# Fitting a nanobody to a WD40 domain

A tryptophan stands out at this site, on a loop beside a histidine, with aspartates and phenylalanines on other loops and strands. The target is a eukaryotic anaphase-promoting complex subunit 4 WD40 domain-containing protein, possibly just one domain of it.

Target: MAVCGSGTQLQAADRTIKVWRAHDGVLCRTLQGHGHWVNTMALSTDYALRTGAFEPAEATVNAQDLQGSLQELKERALSRYNLVRGQGPERLVSGSDDFTLFLWSPAEDKKPLARMTGHQALINQVLFSPDSRIVASASFDKSIKLWDGRTGRYLASLRGHVAAVYQIAWSADSRLLVSGTSDSTLKVWDVKAQKLTTDLPGHADEVYAVDWSPDGQRVASGGKDKCLRMSLIKEFGACPPEMKMRTNFIFY

Starting nanobody: QVQLVESGGGLVQAGGSLRLSCAASGSITDRNSMGWYRQAPGKERELVAAITDGGVTRYADSVKGRFTISRDNAKNTVYLQMNSLKPEDTAVYYCNFIQRLPGPPPPPAAEYWGKGTPVTVSS

The two are predicted to dock like this:
């Protein structure tokens, strides 16, 4: 049995996830258990890996200022990664057309930590919150479900959409989710309160893609109406101005 | 486009059986799920049973052991065998078809619904 350390890479296949050692490409493990195609997966450390040493407000660091501080930036990135990973191994969540999620520890074991059931239709997307404490899943069953990020235990369902939930995105502070659906609207949810907070201005047709700006001030969305929209998030009770950029989003 | 043709509903006495079928036709991909949902008056539409092209099934707790979902992949037809029917099973039953379209992960999907077939279970 090969031992996989840090720096692993993951590949979803029909019903399995392959775990590779990054530096030499050796196949370490195959994660089996899903009864259908694995469509989506997320690591507990994805946000920390994507952002490195930077908090959203620090996006303007000058490259010249970085030379003397590159070791400091590397140390900050590692510290943020380890904080998000915590005391245990990295965790992976996967979502499948078999209506289930699994929680895994891919560096340590081929057996899942949890099988997460409850969705009534196929899973479109799974994500860890940036702080890795919560998993969110979006499904054709019109719900978003929240799960404990360490144990996989069910926490809550976010209800309010009348159509399939295609995509979700976490705000950088792990506080908010935005969701896009075939009901043409975007919804913002307060995760701690488990409540809808805002209906954002939507699209003329289905919403296929959503994301937050790094500073949490804007939500980008795209849909079947062939529009890219940028919505400014303001205090509740204020209607954010719609910013519209025309771009064809075709999801591959 | 996918078209769905449902059949098999109607009136039946409690304890009886019905078999629903739904045939899908049109531009069908090899990654799909078919199933049945139902909606009773004054209630929300709920999953009854679903089955993937690979044969993975899921049932609502209220019908487990009484209903059986199956499919014929060659005909793209899903069947729901409903046994030991109860008055609580009275609802309009809708065929559901969801398929993944070509694309990078996560691939987009399209959802289709039948027009519904009424099932009434008399006591």
């Amino acid at each position: 049995m090969a031992v996989c350390g840090s720096g692993t890479q993951l590949q979803a296949a029909d019903r399995t996830i392959k775990v590779w050692r990054a530096h030499d490409g050796v196949l370490c493990r195959t994660l089996q258990g899903h009864g259908h195609w694995v469509n989506t997966m997320a690591l507990s450390t994805d946000y920390a890996l994507r952002t490195g040493a930077f908090e959203p407000a620090e996006a303007t660091v000058n490259a010249q200022d970085l030379q003397g501080s590159l070791q400091e930036l590397k140390e900050r990135a590692l510290s943020r990664y380890n904080l998000v990973r915590g005391q245990g191994p990295e965790r992976l969540v996967s979502g499948s057309d078999d209506f289930t999620l699994f929680l895994w520890s891919p560096a340590e074991d081929k057996k899942p930590l949890a099988r997460m059931t409850g969705h009534q239709a196929l899973i479109n997307q799974v994500l860890f919150s940036p702080d890795s404490r919560i998993v969110a899943s979006a499904s054709f069953d019109k719900s978003i479900k929240l799960w404990d990020g360490r144990t996989g235990r069910y926490l809550a369902s976010l209800r309010g959409h009348v159509a399939a939930v295609y995509q979700i995105a976490w705000s950088a502070d792990s506080r908010l989710l935005v969701s896009g659906t075939s009901d043409s609207t975007l919804k913002v949810w307060d995760v701690k309160a488990q409540k809808l907070t805002t209906d954002l201005p939507g699209h003329a047709d289905e919403v296929y893609a959503v994301d937050w700006s790094p500073d949490g001030q804007r939500v980008a969305s795209g849909g079947k109406d062939k529009c890219l929209r940028m919505s400014l998030i303001k205090e509740f009770g204020a209607c954010p101005p719609e910013m519209k950029m025309r771009t064809n989003f075709i999801f591959y | 486009q996918v078209q769905l043709v449902e059949s098999g509903g109607g009136l039946v006495q409690a304890g009886g059986s019905l078999r629903l079928s739904c045939a899908a036709s049109g531009s069908i991909t090899d990654r799909n799920s078919m199933g049945w949902y139902r909606q009773a008056p004054g209630k929300e539409r709920e999953l009854v049973a679903a089955i993937t092209d690979g044969g993975v099934t899921r049932y609502a707790d209220s019908v487990k052991g009484r209903f059986t979902i199956s499919r014929d992949n060659a005909k793209n037809t899903v069947y729901l065998q409903m046994n030991s029917l109860k008055p609580e099973d009275t609802a309009v039953y809708y065929c559901n078809f969801i398929q993944r379209l070509p694309g990078p992960p996560p691939p987009p999907a399209a959802e289709y619904w039948g027009k519904g077939t009424p099932v009434t279970v008399s006591s």

All structures and outcomes here are computed, reflecting a prediction model's assessment of the interface rather than any measurement. Numbering is sequential along each chain, not by an antibody scheme. Substitutions are always in the binder, and each variant is built on and compared with the reference, the best design so far.

## The CDR2 flank and CDR3

Problem: Binder R58, in CDR2, lies against target F99 and hydrogen-bonds to the target H119 backbone. What does R58->M do?

Solution: The variant comes out ahead in the prediction and becomes the reference. M58 gives up the hydrogen bond but keeps F99, which binder L47 now touches too. An uncharged, greasy side chain probably suits this aromatic patch.

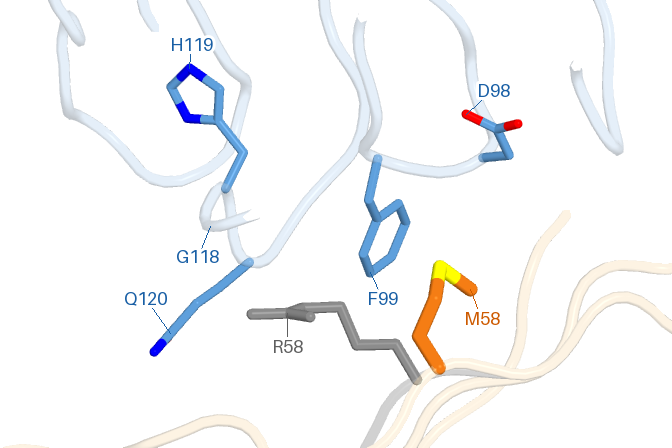
R58->M near target F99, H119 and Q120, with the old side chain gray, the new one orange and target residues blue. Only one of the repeated predictions is pictured each time, with dashes for its possible hydrogen bonds; the text follows the consensus of the predictions, so the two can differ.

Problem: Binder P104, in CDR3, has no lasting contact with the target. Does P104->R matter?

Solution: Predicted binding is essentially unchanged, so proline stays. Arginine finds no steady partner either, suggesting that this position lies outside the interface.

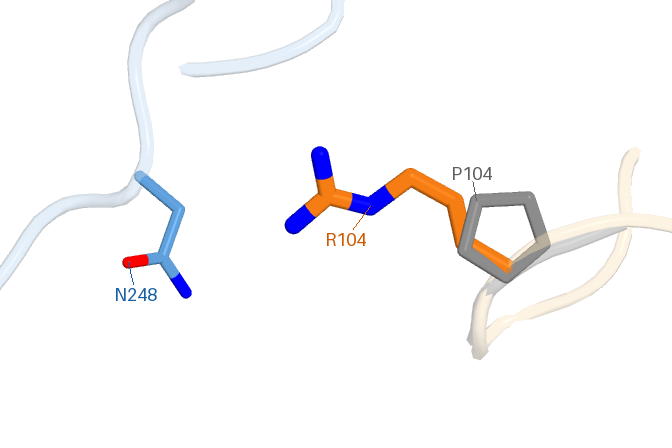
P104->R with target N248.

Problem: Binder D53, in CDR2, hydrogen-bonds to target H36. Binder R100, in CDR3, touches target L122, forms a salt bridge with D97, and hydrogen-bonds to N124 and the I123 backbone. How does D53->Y + R100->K fare?

Solution: It falls far behind in the prediction. The binder cannot be placed reliably, so contacts cannot show which substitution is responsible.

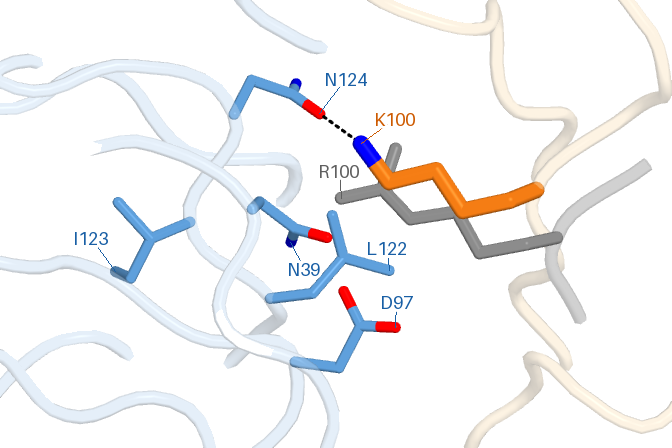
R100->K with target D97, L122, I123 and N124.

Problem: Binder I98, in CDR3, rests on target L122 and F140. What follows from I98->A?

Solution: The prediction is about level, and isoleucine stays. Alanine only grazes L122, so this hydrophobic contact apparently contributes less than its appearance suggests.

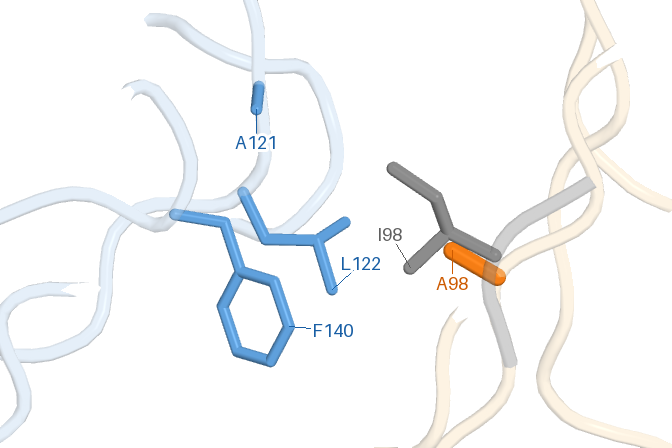
I98->A with target L122 and F140.

## The face opposite target H36 and F99

Problem: Binder S33, in CDR1, brushes target F99, while binder T52, in CDR2, leans on target H36. What about S33->A + T52->G?

Solution: This is a poorer predicted binder, with no dependable docking position. Trimming both side chains may remove support, though their effects cannot be separated.

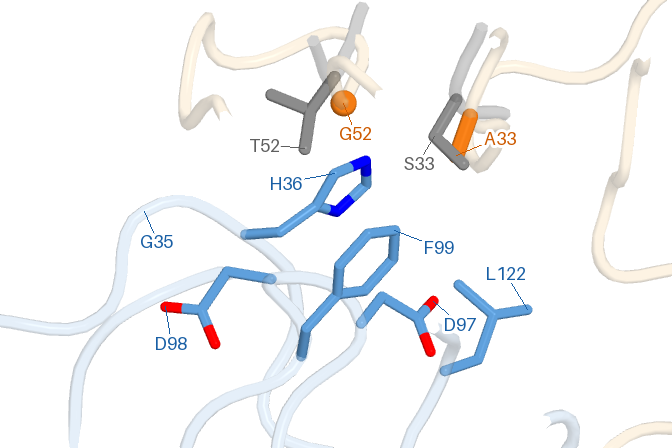
S33->A + T52->G with target H36 and F99.

Problem: With binder S33 brushing target F99 and binder D53 hydrogen-bonded to target H36, how does S33->T + D53->S compare?

Solution: It is a better predicted binder, and both substitutions carry forward. T33 settles against F99, S53 only skims H36, and binder N32 gains a backbone hydrogen bond to H36. Threonine's extra methyl may fill a gap, or serine may let the loops sit closer.

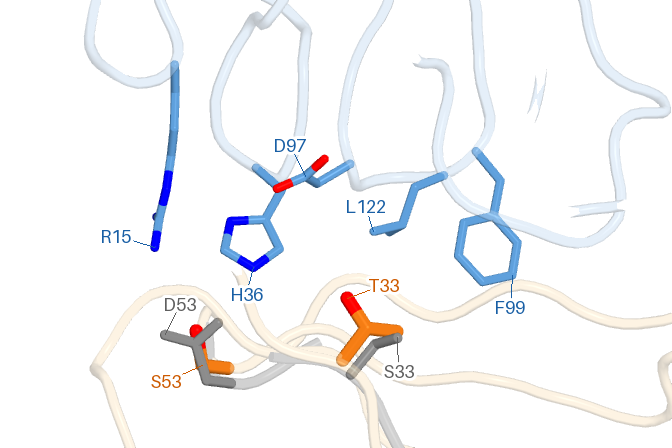
S33->T + D53->S with target R15, H36 and F99.

Problem: Binder T52 now touches target H36 and D98 and hydrogen-bonds to the target G35 backbone. What happens with T52->F?

Solution: The prediction puts it ahead, making it the reference. F52 spans H36, D98 and F99, while binder M58 loses contact with D98. A broad ring among the target's aromatic side chains seems to outweigh the lost hydrogen bond.

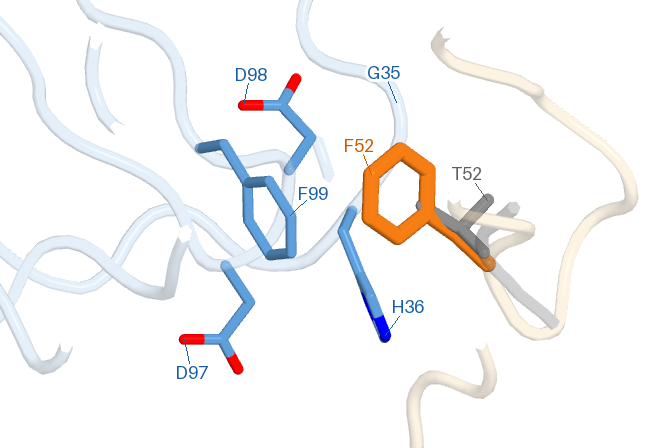
T52->F with target G35, H36, D98 and F99.

Problem: Binder F52 covers target H36, D98 and F99. How does F52->I perform?

Solution: It comes out behind in the prediction. I52 reaches only target G35 and H36, and binder N32 loses its hydrogen bond. Binder M58 regains D98 and binder E44 forms a salt bridge with target R159, evidently without compensating. Shape probably matters here as well as hydrophobicity.

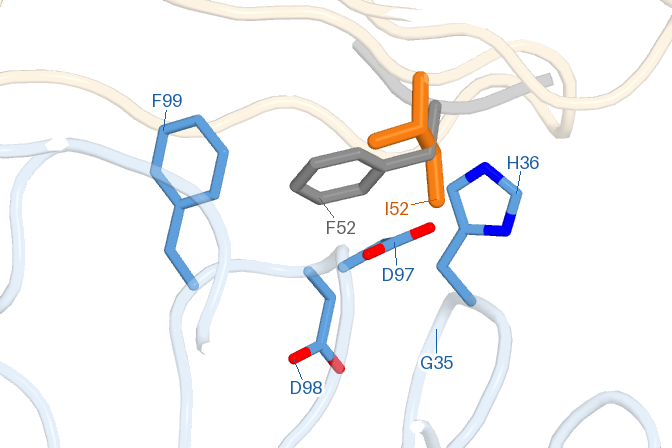
F52->I with target H36, D98 and F99.

Problem: Binder F52 has those same partners, and binder P106, in CDR3, has no steady one. What does F52->T + P106->R give?

Solution: Predicted binding is far poorer. T52 retains only target H36, binder M58 returns to target D98, and R106 grazes target Q167. Losing the ring plausibly costs something, but replacing proline may contribute too.

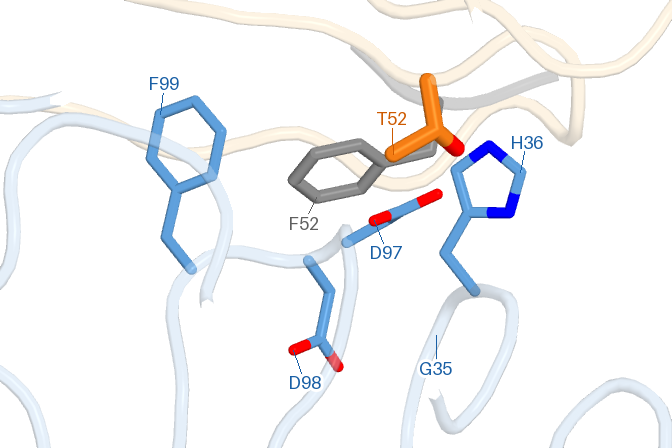
F52->T with target H36, D98 and F99.

## Around target D97

Problem: Binder R31, in CDR1, lies on target W37, hydrogen-bonds to N39 and forms a salt bridge with D97. Binder F52 spans target H36, D98 and F99. How does R31->K + F52->L fare?

Solution: The variant trails far behind in the prediction. K31 keeps W37 and N39 but loses the salt bridge, L52 misses F99, and binder N32 loses its hydrogen bond. Either substitution could account for the drop.

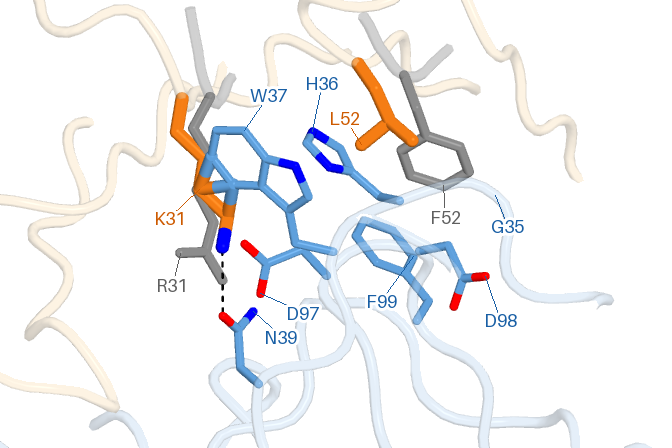
R31->K + F52->L with target W37, N39, D97 and F99.

Problem: Binder R31 and R100 both pair with target D97, with R31 also contacting target W37 and N39, and R100 target N124. What does R31->P + R100->E do?

Solution: It is a far poorer predicted binder, and its placement is uncertain. Both positive partners of D97 vanish, and glutamate would likely repel that aspartate.

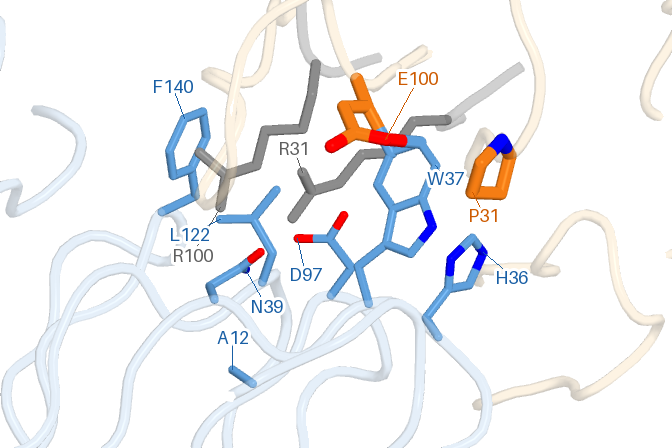
R31->P + R100->E with target W37, N39 and D97.

Problem: Binder R100 sits against target D97, pairing with its charge, and hydrogen-bonds to target N124. What about R100->F alone?

Solution: The prediction puts it far behind, with no reliable arrangement of the complex. Phenylalanine supplies bulk but neither charge nor hydrogen bonds, which this spot presumably needs.

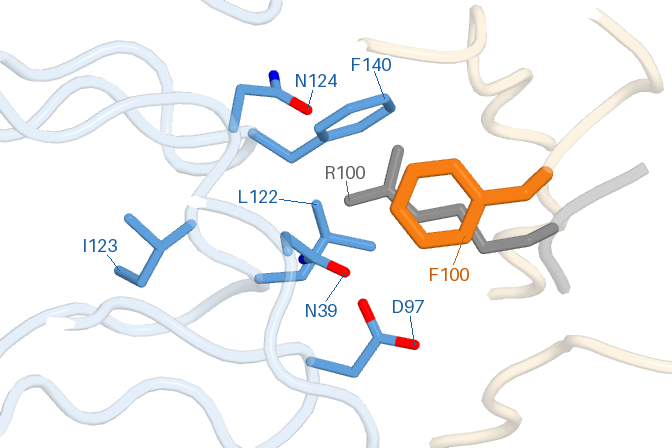
R100->F with target D97, L122 and N124.

## Across the three CDRs

Problem: Binder I28, in CDR1, makes no persistent target contact, whereas binder F52 covers target H36, D98 and F99. How does I28->V + F52->T compare?

Solution: It is a poorer predicted binder. V28 also lacks a steady partner, and T52 touches only H36. The missing ring is the likelier cause, although it is not isolated here.

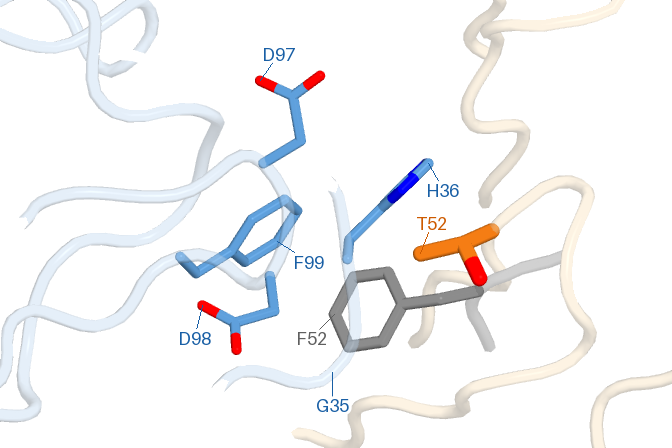
F52->T with target H36, D98 and F99.

Problem: Binder P106 has no steady target contact. What is the effect of P106->Y?

Solution: It lands far behind in the prediction. Y106 gains no lasting contact, and binder L47 slips off target Q120. These contacts hardly explain so large a drop; perhaps proline holds CDR3 in shape.

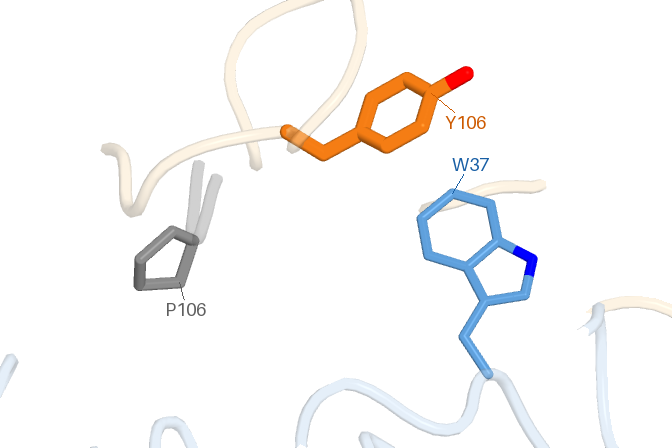
P106->Y with target W37, the old binder laid onto the new pose.

Problem: Binder R31 engages target W37, N39 and D97, and binder F52 engages target H36, D98 and F99. What comes of R31->H + F52->I?

Solution: This variant comes out behind in the prediction. H31 touches H36 and W37 but offers D97 only a hydrogen bond. I52 keeps just H36, and binder N32 loses its hydrogen bond. Since F52->I alone also trails, histidine's share is unclear.

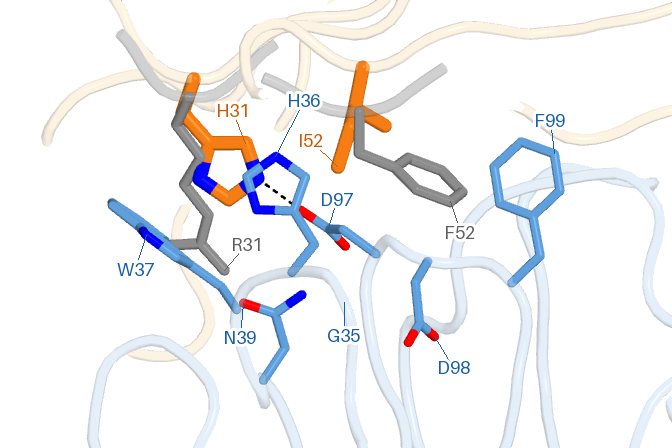
R31->H + F52->I with target H36, W37, D97 and F99.

Problem: Binder R100 links target D97 and N124. How does R100->K fare by itself?

Solution: It is a far poorer predicted binder. K100 keeps the D97 salt bridge and touches target L122, but the N124 hydrogen bond disappears, as does binder N32's bond to target H36. Charge alone seems insufficient: arginine's forked tip can probably hold both partners at once.

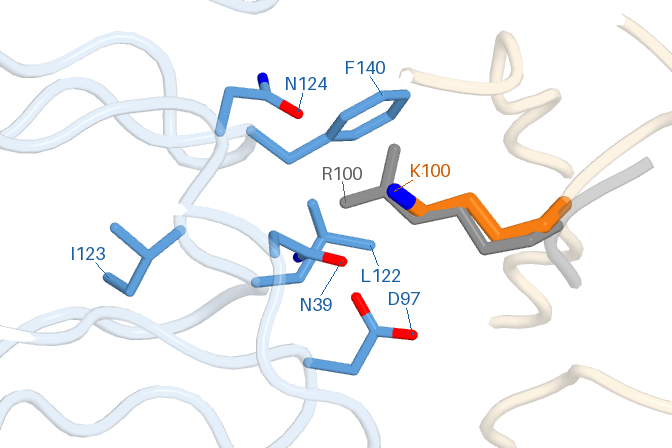
R100->K with target D97, L122 and N124.

Problem: Binder N32, in CDR1, has a backbone hydrogen bond to target H36, and binder G54, in CDR2, grazes target R15. What does N32->Y + G54->Y do?

Solution: It comes out ahead in the prediction and becomes the reference. Y32 preserves the backbone bond, while Y54 lies against R15. Aromatic rings pair well with arginine, a plausible explanation, though neither tyrosine is tested alone.

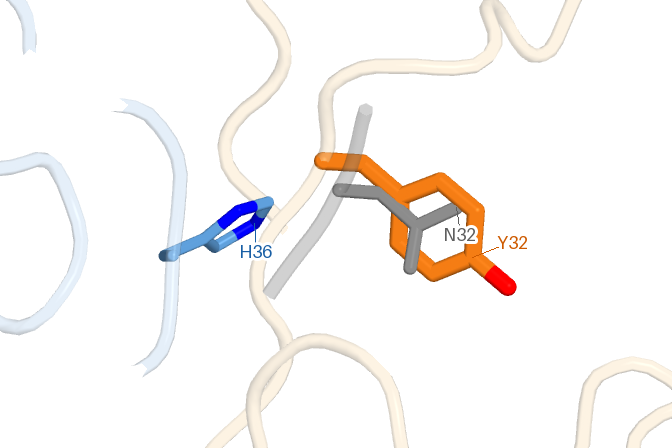
N32->Y with target H36.

## What this target wants

The best design overall carries N32->Y + S33->T + T52->F + D53->S + G54->Y + R58->M. It is a far better predicted binder than the starting nanobody, although confidence in its modelled interface is only moderate.

Final nanobody: QVQLVESGGGLVQAGGSLRLSCAASGSITDRYTMGWYRQAPGKERELVAAIFSYGVTMYADSVKGRFTISRDNAKNTVYLQMNSLKPEDTAVYYCNFIQRLPGPPPPPAAEYWGKGTPVTVSS

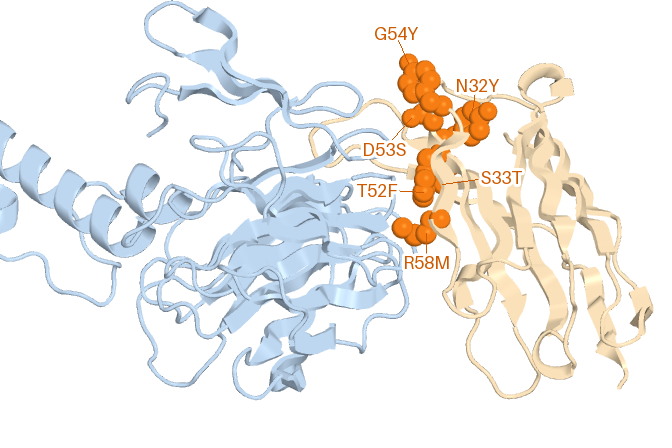
The whole final complex, with the target pale blue, the binder pale orange and side chains that differ from the start as orange spheres.

The predictions favor arginine at binder position 100, joining target D97 to N124. They also support keeping binder R31 against target W37 and D97, though it is never changed alone.

At target F99, they favor nonpolar cover from binder M58 and F52, whose ring also reaches target H36 and D98. Binder T33 with S53, and Y32 with Y54, are favored as pairs, contacting target F99, G35, H36 and R15. Binder positions 98 and 104 tolerate the one substitution tried at each.

The predictions argue against lysine or phenylalanine at binder position 100, against trading the ring at 52 for a smaller side chain, and against replacing binder P106, which rests on target N124 in the final model.